Nanobody mutations against a Streptomyces helix-turn-helix protein

An aspartate near the end of a helix was the landmark of this site on the target, a helix-turn-helix domain-containing protein from Streptomyces. The binder was a 126-residue nanobody. All structures were models, and mutants were judged by their predicted interfaces, with no affinity ever measured.

Target sequence: MSGGEERGDDMIEALNAAMSGVQDSDLPAPADRARIRKASGLNQDAFGKILKVSRLSISMWEQGKTEPSGHNRQEYIKALRHIADVRGIPWTLTDH

Starting nanobody: QVQLVESGGGLVQAGDSLRLSCAASGRTLGRYPAGWFRQALGKEREFVAVISPFGSVTYYTDSVKGRFTISRDNAKNTVYLQMNSLKPEDTAVYYCARARYFTAATASRPSEYEYWGQGTQVTVSS

In silico complex, binder last:
């Protein structure tokens, strides 16, 4: 294996990406995250305070620049699911 | 693209129970609001029940409250209607439908539902 993580690392990255895609099925696309939060009537700051994360974290997750992990991911999923149910809106707009 | 298939209909006697199922092709019921409507012979299609994408919010038409229960199993991409204490006036073709959203005010409007199944007949004899 090269010290620069060349060919073997490409296969590992491809496998990790495939496995991450499976894990990401529990969280909607970034645009759907924003849509669901907006349906709650909460801005990013208020939503972040409820989830005990920064407004910047919410903003970055909604732009797809970063992904939540661990405890933050689970609480984020729970909050978004609750909003989707209470507002009667779909989790994703992927029916195309 | 989206196909909904109802099953579980049949002929039963007043007082009996029946469970309807609605399955969708692909992942099209999971993550969307879904509902049941019914149409008796010579009548307009009427709202029965609706369920939120993850199941925590439901609405029912008054005539079925306490007797009918809508539920879903998103892992199976299926929505159910459990019908208990059936009456002859429940006789109808039952349709499964999918909406992009609902509120208490919009749930009863067929025009808010984009996709419909072909229906399953429920007949309740006295």
């Amino acid at each position: 294996m090269s010290g620069g993580e060349e060919r073997g690392d490409d296969m590992i990255e491809a496998l990790n990406a495939a496995m991450s895609g499976v894990q990401d099925s529990d969280l909607p696309a970034p645009a759907d995250r924003a849509r669901i939060r907006k349906a709650s009537g909460l801005n990013q700051d208020a939503f972040g305070k409820i989830l005990k994360v920064s407004r910047l974290s919410i903003s970055m997750w909604e732009q797809g620049k970063t992904e939540p992990s661990g405890h933050n991911r689970q609480e984020y999923i729970k909050a978004l699911r609750h909003i989707a149910d209470v507002r009667g809106i779909p989790w994703t707009l992927t029916d195309h | 693209q989206v196909q909904l298939v109802e099953s579980g209909g049949g002929l039963v006697q007043a007082g009996d129970s029946l469970r309807l199922s609605c399955a969708a092709s692909g992942r099209t019921l999971g993550r969307y609001p879904a509902g049941w409507f019914r149409q008796a012979l010579g009548k307009e299609r009427e709202f029965v029940a609706v369920i939120s994408p993850f199941g925590s919010v439901t609405y029912y038409t008054d005539s079925v409250k306490g007797r009918f229960t809508i539920s879903r199993d998103n892992a199976k991409n299926t929505v159910y209607l459990q019908m208990n204490s059936l009456k002859p006036e429940d006789t109808a073709v039952y349709y499964c439908a999918r909406a992009r959203y609902f509120t208490a005010a919009t749930a009863s409007r067929p025009s808010e539902y984009e996709y419909w199944g072909q229906g399953t007949q429920v007949t309740v004899s006295s």

Residues are numbered sequentially along each chain, without an antibody numbering scheme. At the start, nanobody CDR2 residues S52 to V57 gathered around that aspartate, target D85, with F54 also lying against target R81 and W91. CDR1 and CDR3 met the target loop beyond the helix, from G88 to T92. A script chose the mutations, and each mutant was built on and compared with the baseline, the best design up to that point.

Mutant 1. R31→Q/R98→D/F102→W came out about level with the baseline in the prediction and was not kept. In CDR1, Q31 removed a positive charge near target R81 but lost the backbone hydrogen bond to target W91. In CDR3, W102 stayed against target G88 and traded a backbone hydrogen bond there for a bond to the D85 backbone. Position 98 made no lasting contact either way. The pose shifted, and gains and losses may have cancelled.

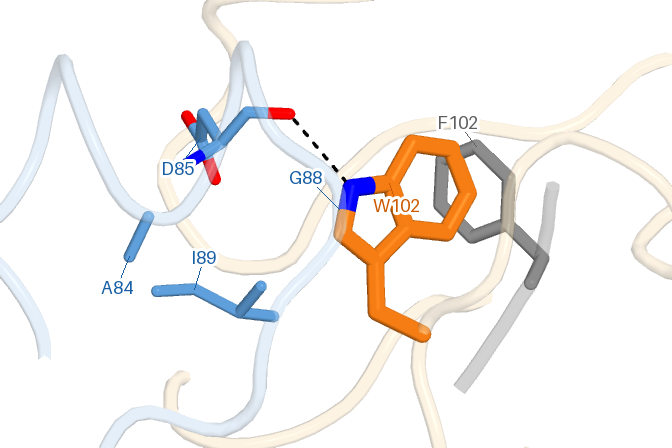
F102→W near target A84, D85, G88 and I89, with the old side chain gray, the new one orange and target residues blue. Only one of the repeated predictions is pictured each time, with dashes for its possible hydrogen bonds; some don't hold up in repeat predictions, and the text doesn't count them.

Mutant 2. Y32→W came out ahead in the prediction and became the baseline. Like the tyrosine, this CDR1 tryptophan rested on target P90 and hydrogen-bonded to the T92 backbone, but it also reached L93. The larger ring probably covered more nonpolar surface, outweighing the loss of contact between nanobody V57 and target D85.

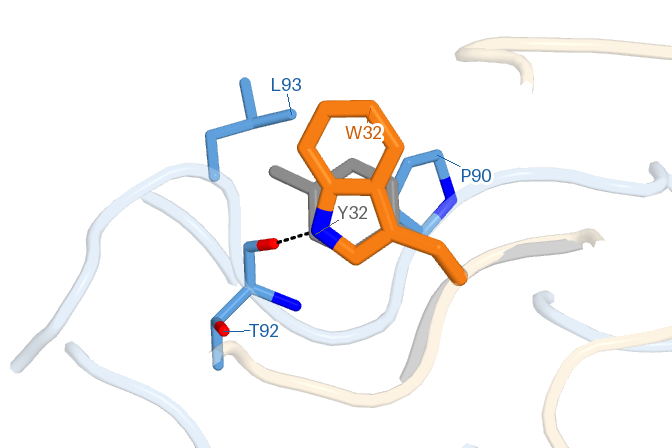
Y32→W beside target P90, T92 and L93.

Mutant 3. With Y101→N/F102→Y/T103→S, the prediction put the mutant ahead, and all three CDR3 mutations were carried forward. Y102 lay along target G88, I89 and P90, whereas the phenylalanine had met only G88, with a backbone hydrogen bond that was now gone. N101 gave up a light touch on this loop, and S103 grazed G88. The pose shifted: CDR1 lost its hydrogen bonds to target W91 and T92, nanobody W32 moved from P90 to H96, and nanobody V57 met V86. Wider coverage of the loop plausibly helped, though no mutation was isolated.

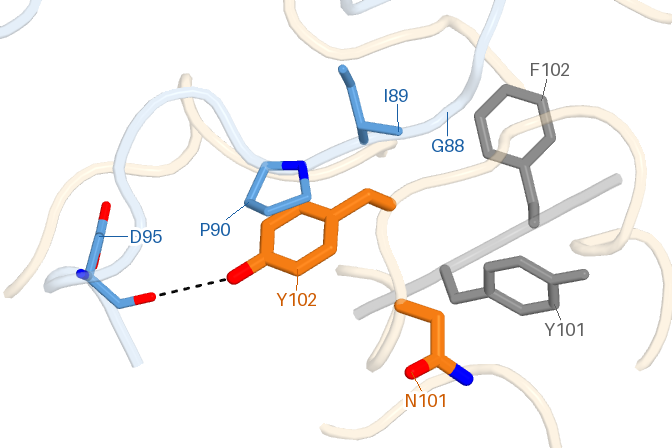
F102→Y and Y101→N with target G88, I89, P90 and D95.

Mutant 4. W32→Y/S52→A/V57→L fell far behind in the prediction and was dropped. Y32 only brushed target D95, where the tryptophan had rested on H96. In CDR2, A52 still touched target D85 but lacked the serine's hydrogen bond, and L57 kept the valine's contact with V86. Either lost interaction could have contributed.

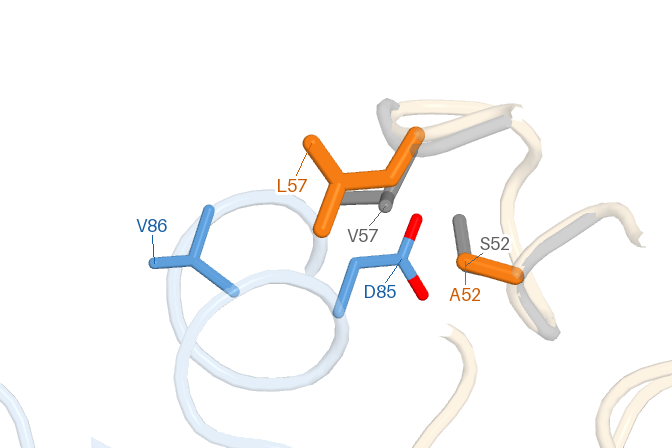
V57→L and S52→A next to target D85 and V86.

Mutant 5. W32→F/S52→E/F54→E also finished far behind, and the prediction could not place it reliably on the target. Nanobody S52 had hydrogen-bonded to target D85, and F54 had covered R81, D85 and W91. Two glutamates so near the aspartate would be expected to repel it, and the smaller ring at 32 may have added to the loss.

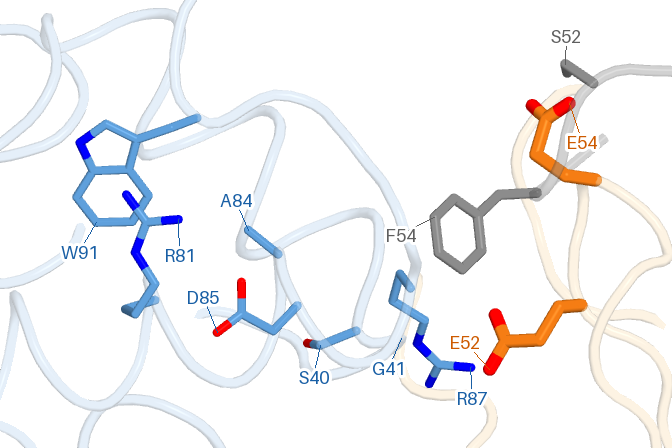
F54→E and S52→E with target residues including R81, A84, D85 and W91.

Mutant 6. S52→A/S56→Y/P110→V moved ahead in the prediction and became the baseline. Both CDR2 serines gave up side-chain hydrogen bonds to target D85, although A52 stayed in contact and Y56 kept the backbone bond. The tyrosine also extended along the helix to target R81 and H82, which may have more than repaid the lost bonds. Position 110 in CDR3 had no steady contact before or after, so any contribution from it was unexplained.

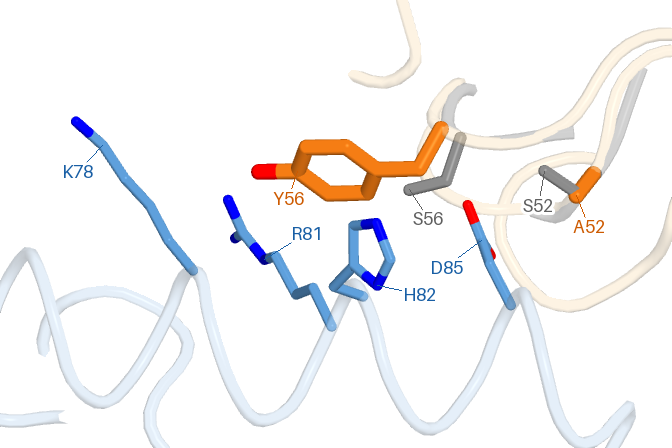
S56→Y and S52→A beside target K78, R81, H82 and D85.

Mutant 7. The prediction left R27→Q/F54→E/Y56→D far behind, with no dependable pose, and the baseline stood. R27 in CDR1 had only skimmed target H96, but F54 and Y56 had covered much of the helix from R81 to D85. Replacing both rings with acids probably stripped away that packing and set like charges against D85, despite the basic R81 nearby.

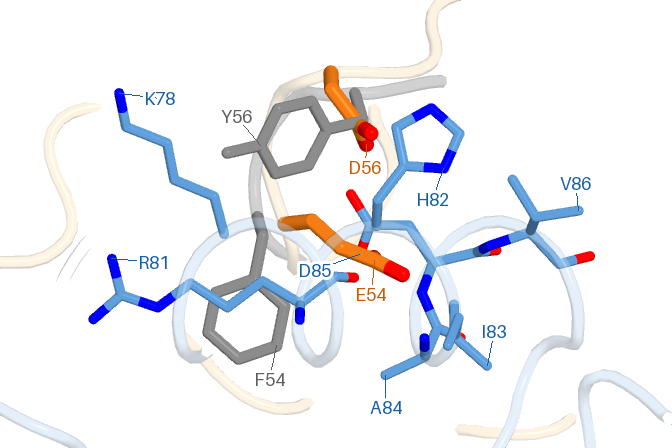
F54→E and Y56→D laid onto the baseline pose, with target K78 and R81 to V86.

Mutant 8. F54→D/V57→I/Y102→P came out far behind in the prediction and was discarded. Its placement was too uncertain to read contacts. It again put an acid near target D85, and it removed the ring covering G88 to P90 in favor of a proline, which restricts the backbone. Both looked more disruptive than isoleucine at 57, where valine had touched target D85 and V86.

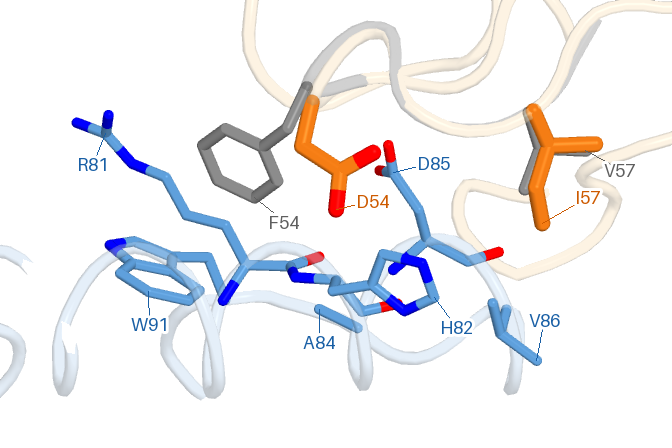
F54→D and V57→I laid onto the baseline pose, with target R81, H82, A84, D85, V86 and W91.

Mutant 9. R27→F/G55→Q/Y102→W landed far behind, without a trustworthy predicted pose, and was set aside. Nanobody G55 had hydrogen-bonded to target D85 through its backbone, and a side chain there may have distorted the CDR2 turn. The bulkier ring at 102, over the target loop, and the change at the peripheral position 27 could not be excluded as causes.

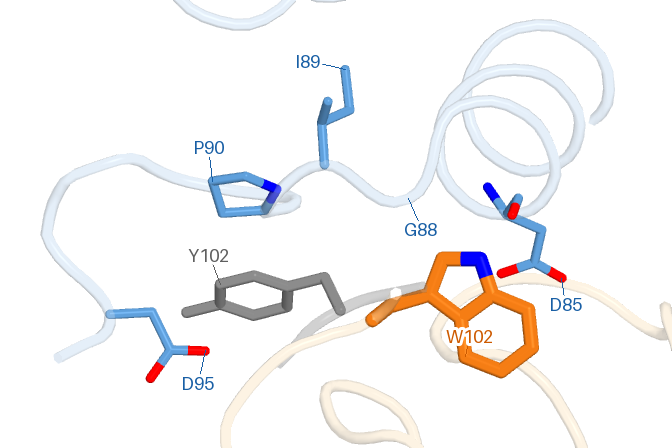
Y102→W laid onto the baseline pose, near target D85, G88, I89, P90 and D95.

Mutant 10. For W32→Y/A52→S/Y56→S, the predicted result was far behind the baseline, which stayed. The serines restored their hydrogen bonds to target D85, but position 56 no longer reached R81 or H82, and Y32 made no lasting contact in place of the tryptophan's with H96. The recovered bonds apparently could not make up for the lost aromatic packing.

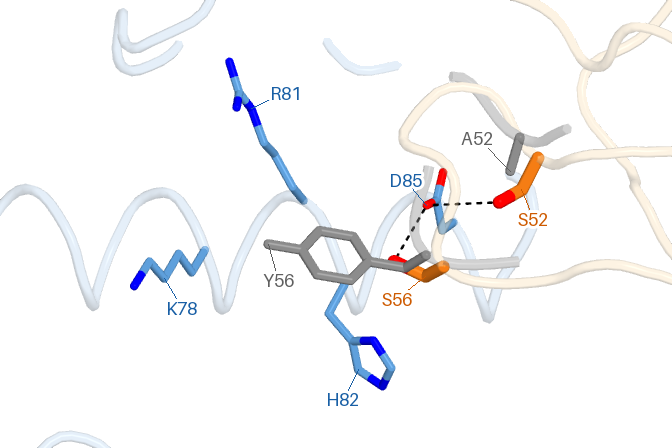
Y56→S and A52→S beside target K78, R81, H82 and D85.

Mutant 11. Y102→N alone put the design far behind in the prediction and was not kept. The tyrosine had lain across target G88, I89 and P90, whereas the asparagine made only glancing contacts with I89, P90, T92 and D95. The pose shifted and nanobody R31 met target W91. A small polar side chain seemed a poor substitute for a ring on this largely nonpolar stretch.

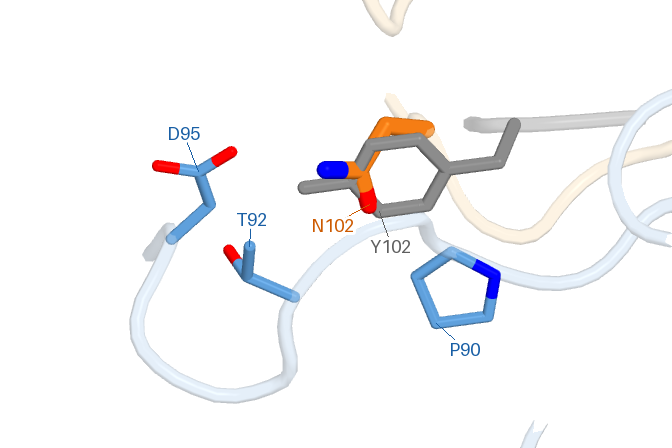
Y102→N with target P90, T92 and D95.

Mutant 12. P53→G/Y102→W/S103→T ended far behind in the prediction and was dropped. The contacts did not explain this. W102 kept the tyrosine's partners and added target D95 and H96, G53 gained a backbone hydrogen bond to D85, and T103 grazed G88 as the serine had. Swapping proline for glycine may have loosened CDR2, but this was not tested alone.

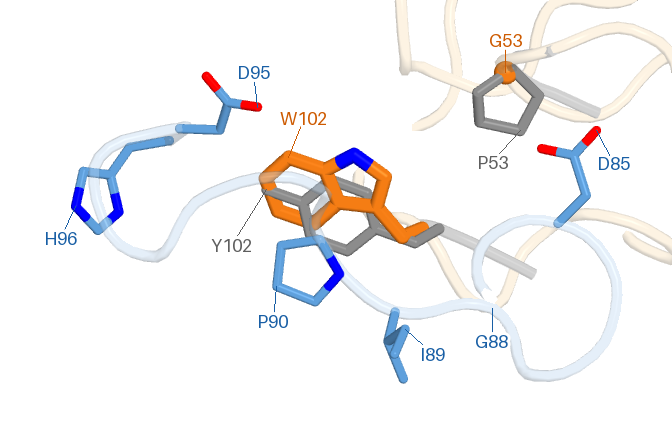
Y102→W and P53→G with target D85, G88, I89, P90, D95 and H96.

Mutant 13. R31→G/Y56→S/Y102→F came out roughly even in the prediction, leaving the baseline unchanged. S56 exchanged packing along the helix for a side-chain hydrogen bond to target D85. F102 withdrew to target G88, regaining the backbone bond there, and G31 formed one with target W91. In the shifted pose, nanobody W32 returned to target P90 and L93. This arrangement, resembling that of mutant 2, apparently compensated for the missing tyrosines.

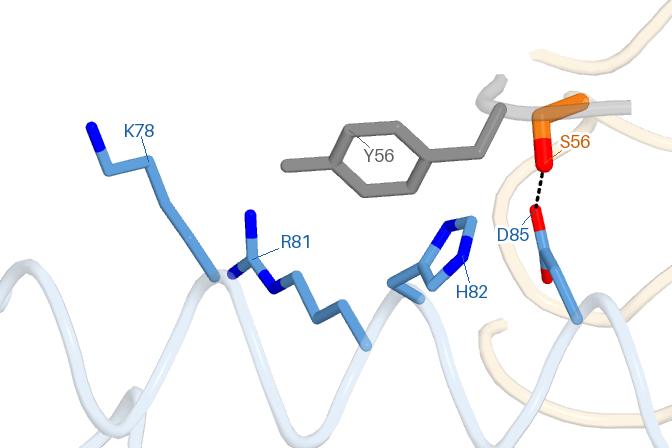
Y56→S beside target K78, R81, H82 and D85.

Mutant 14. R31→G/W32→Y/Y102→F trailed far behind in the prediction and was not adopted. The pose shifted, G31 had no stable contact, Y32 only brushed target D95 and H96, and F102 only brushed D85 and G88. Mutant 13 had tolerated the same mutations at 31 and 102, which pointed to the loss of W32, although the two mutants also differed at 56.

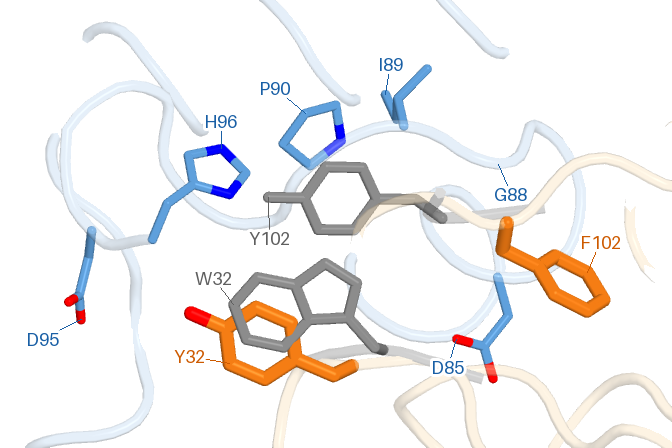
Y102→F and W32→Y with target D85, G88, I89, P90, D95 and H96.

Mutant 15. The prediction placed A52→P/Y56→N/Y102→L far behind and gave it no reliable pose, so it was discarded. It removed the rings lying on the target's helix and loop together. Proline at 52, directly before nanobody P53, may also have strained the turn around target D85.

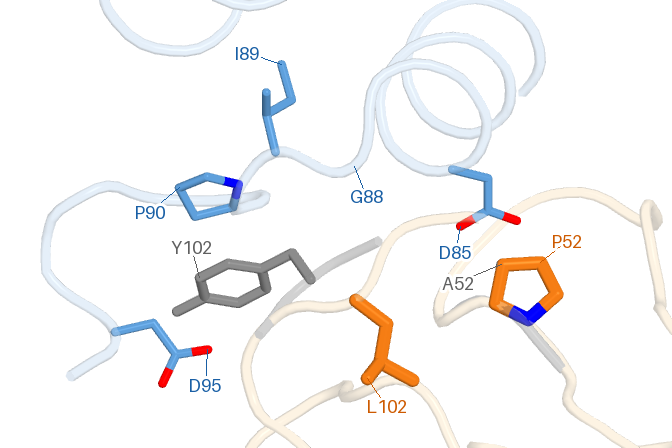
Y102→L and A52→P laid onto the baseline pose, with target D85, G88, I89, P90 and D95.

Mutant 16. R27→A/F54→W/Y102→F came out far behind in the prediction, and the baseline held. W54 kept the contacts with target R81, D85 and W91 and the backbone hydrogen bond, but lost A84. F102 met only target G88, giving up I89 and P90, and A27 lost a faint touch on H96. These small losses may have added up, but they did not clearly account for so large a drop.

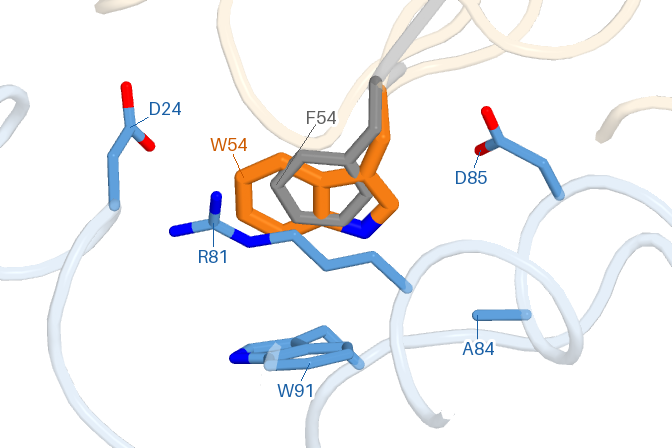
F54→W among target D24, R81, A84, D85 and W91.

Mutant 17. G55→R by itself sent the design far behind, with no credible predicted pose, and was not kept. Arginine might seem a natural partner for target D85, but the glycine had bonded to it through the backbone. Together with mutant 9, this suggested that the turn needed glycine's backbone freedom or had no room for a long side chain.

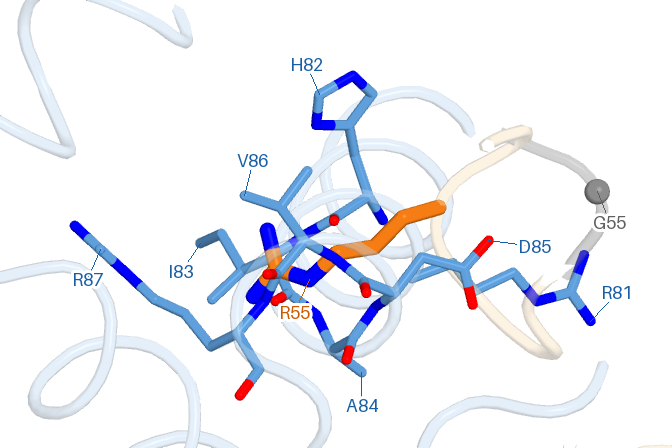
G55→R laid onto the baseline pose, with target R81 to R87.

The best design overall was mutant 6, carrying Y32→W/S52→A/S56→Y/Y101→N/F102→Y/T103→S/P110→V. It came out far ahead of the starting nanobody in the prediction, with a confidently modelled interface.

Final nanobody: QVQLVESGGGLVQAGDSLRLSCAASGRTLGRWPAGWFRQALGKEREFVAVIAPFGYVTYYTDSVKGRFTISRDNAKNTVYLQMNSLKPEDTAVYYCARARNYSAATASRVSEYEYWGQGTQVTVSS

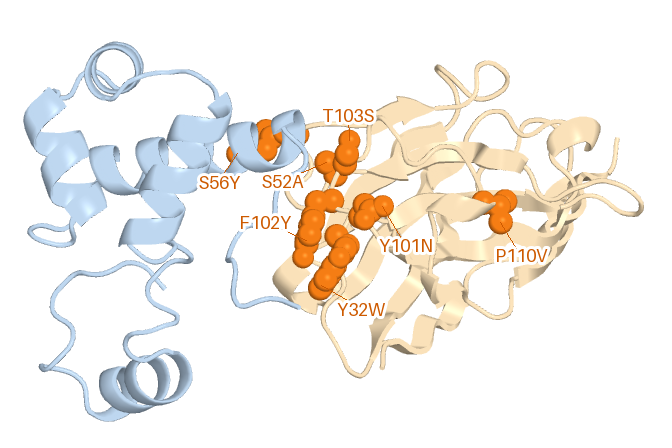
The final complex, with the target pale blue, the nanobody pale orange and the side chains that differ from the start as orange spheres.

Against this target, the predictions favored a CDR2 turn wrapped around D85, with backbone hydrogen bonds from nanobody positions 54, 55 and 56 and glycine at 55. The best design placed F54 against target R81, A84 and W91, Y56 along R81 and H82, a small residue at 52 and valine at 57 beside V86. Side-chain hydrogen bonds to D85 appeared dispensable when Y56 was present.

Beyond the helix, the predictions favored tryptophan at nanobody position 32, resting on target H96 or on P90 and L93 depending on the pose, and tyrosine at 102 across target G88 to P90. Serine at 56 with phenylalanine at 102 held level only in a shifted pose with G31 and W32. The predictions argued against acids near D85, long side chains at 55, smaller rings at 32 and nonaromatic residues at 102. Most of these were tested in combination, and the most direct evidence came from the single mutations Y32→W, Y102→N and G55→R.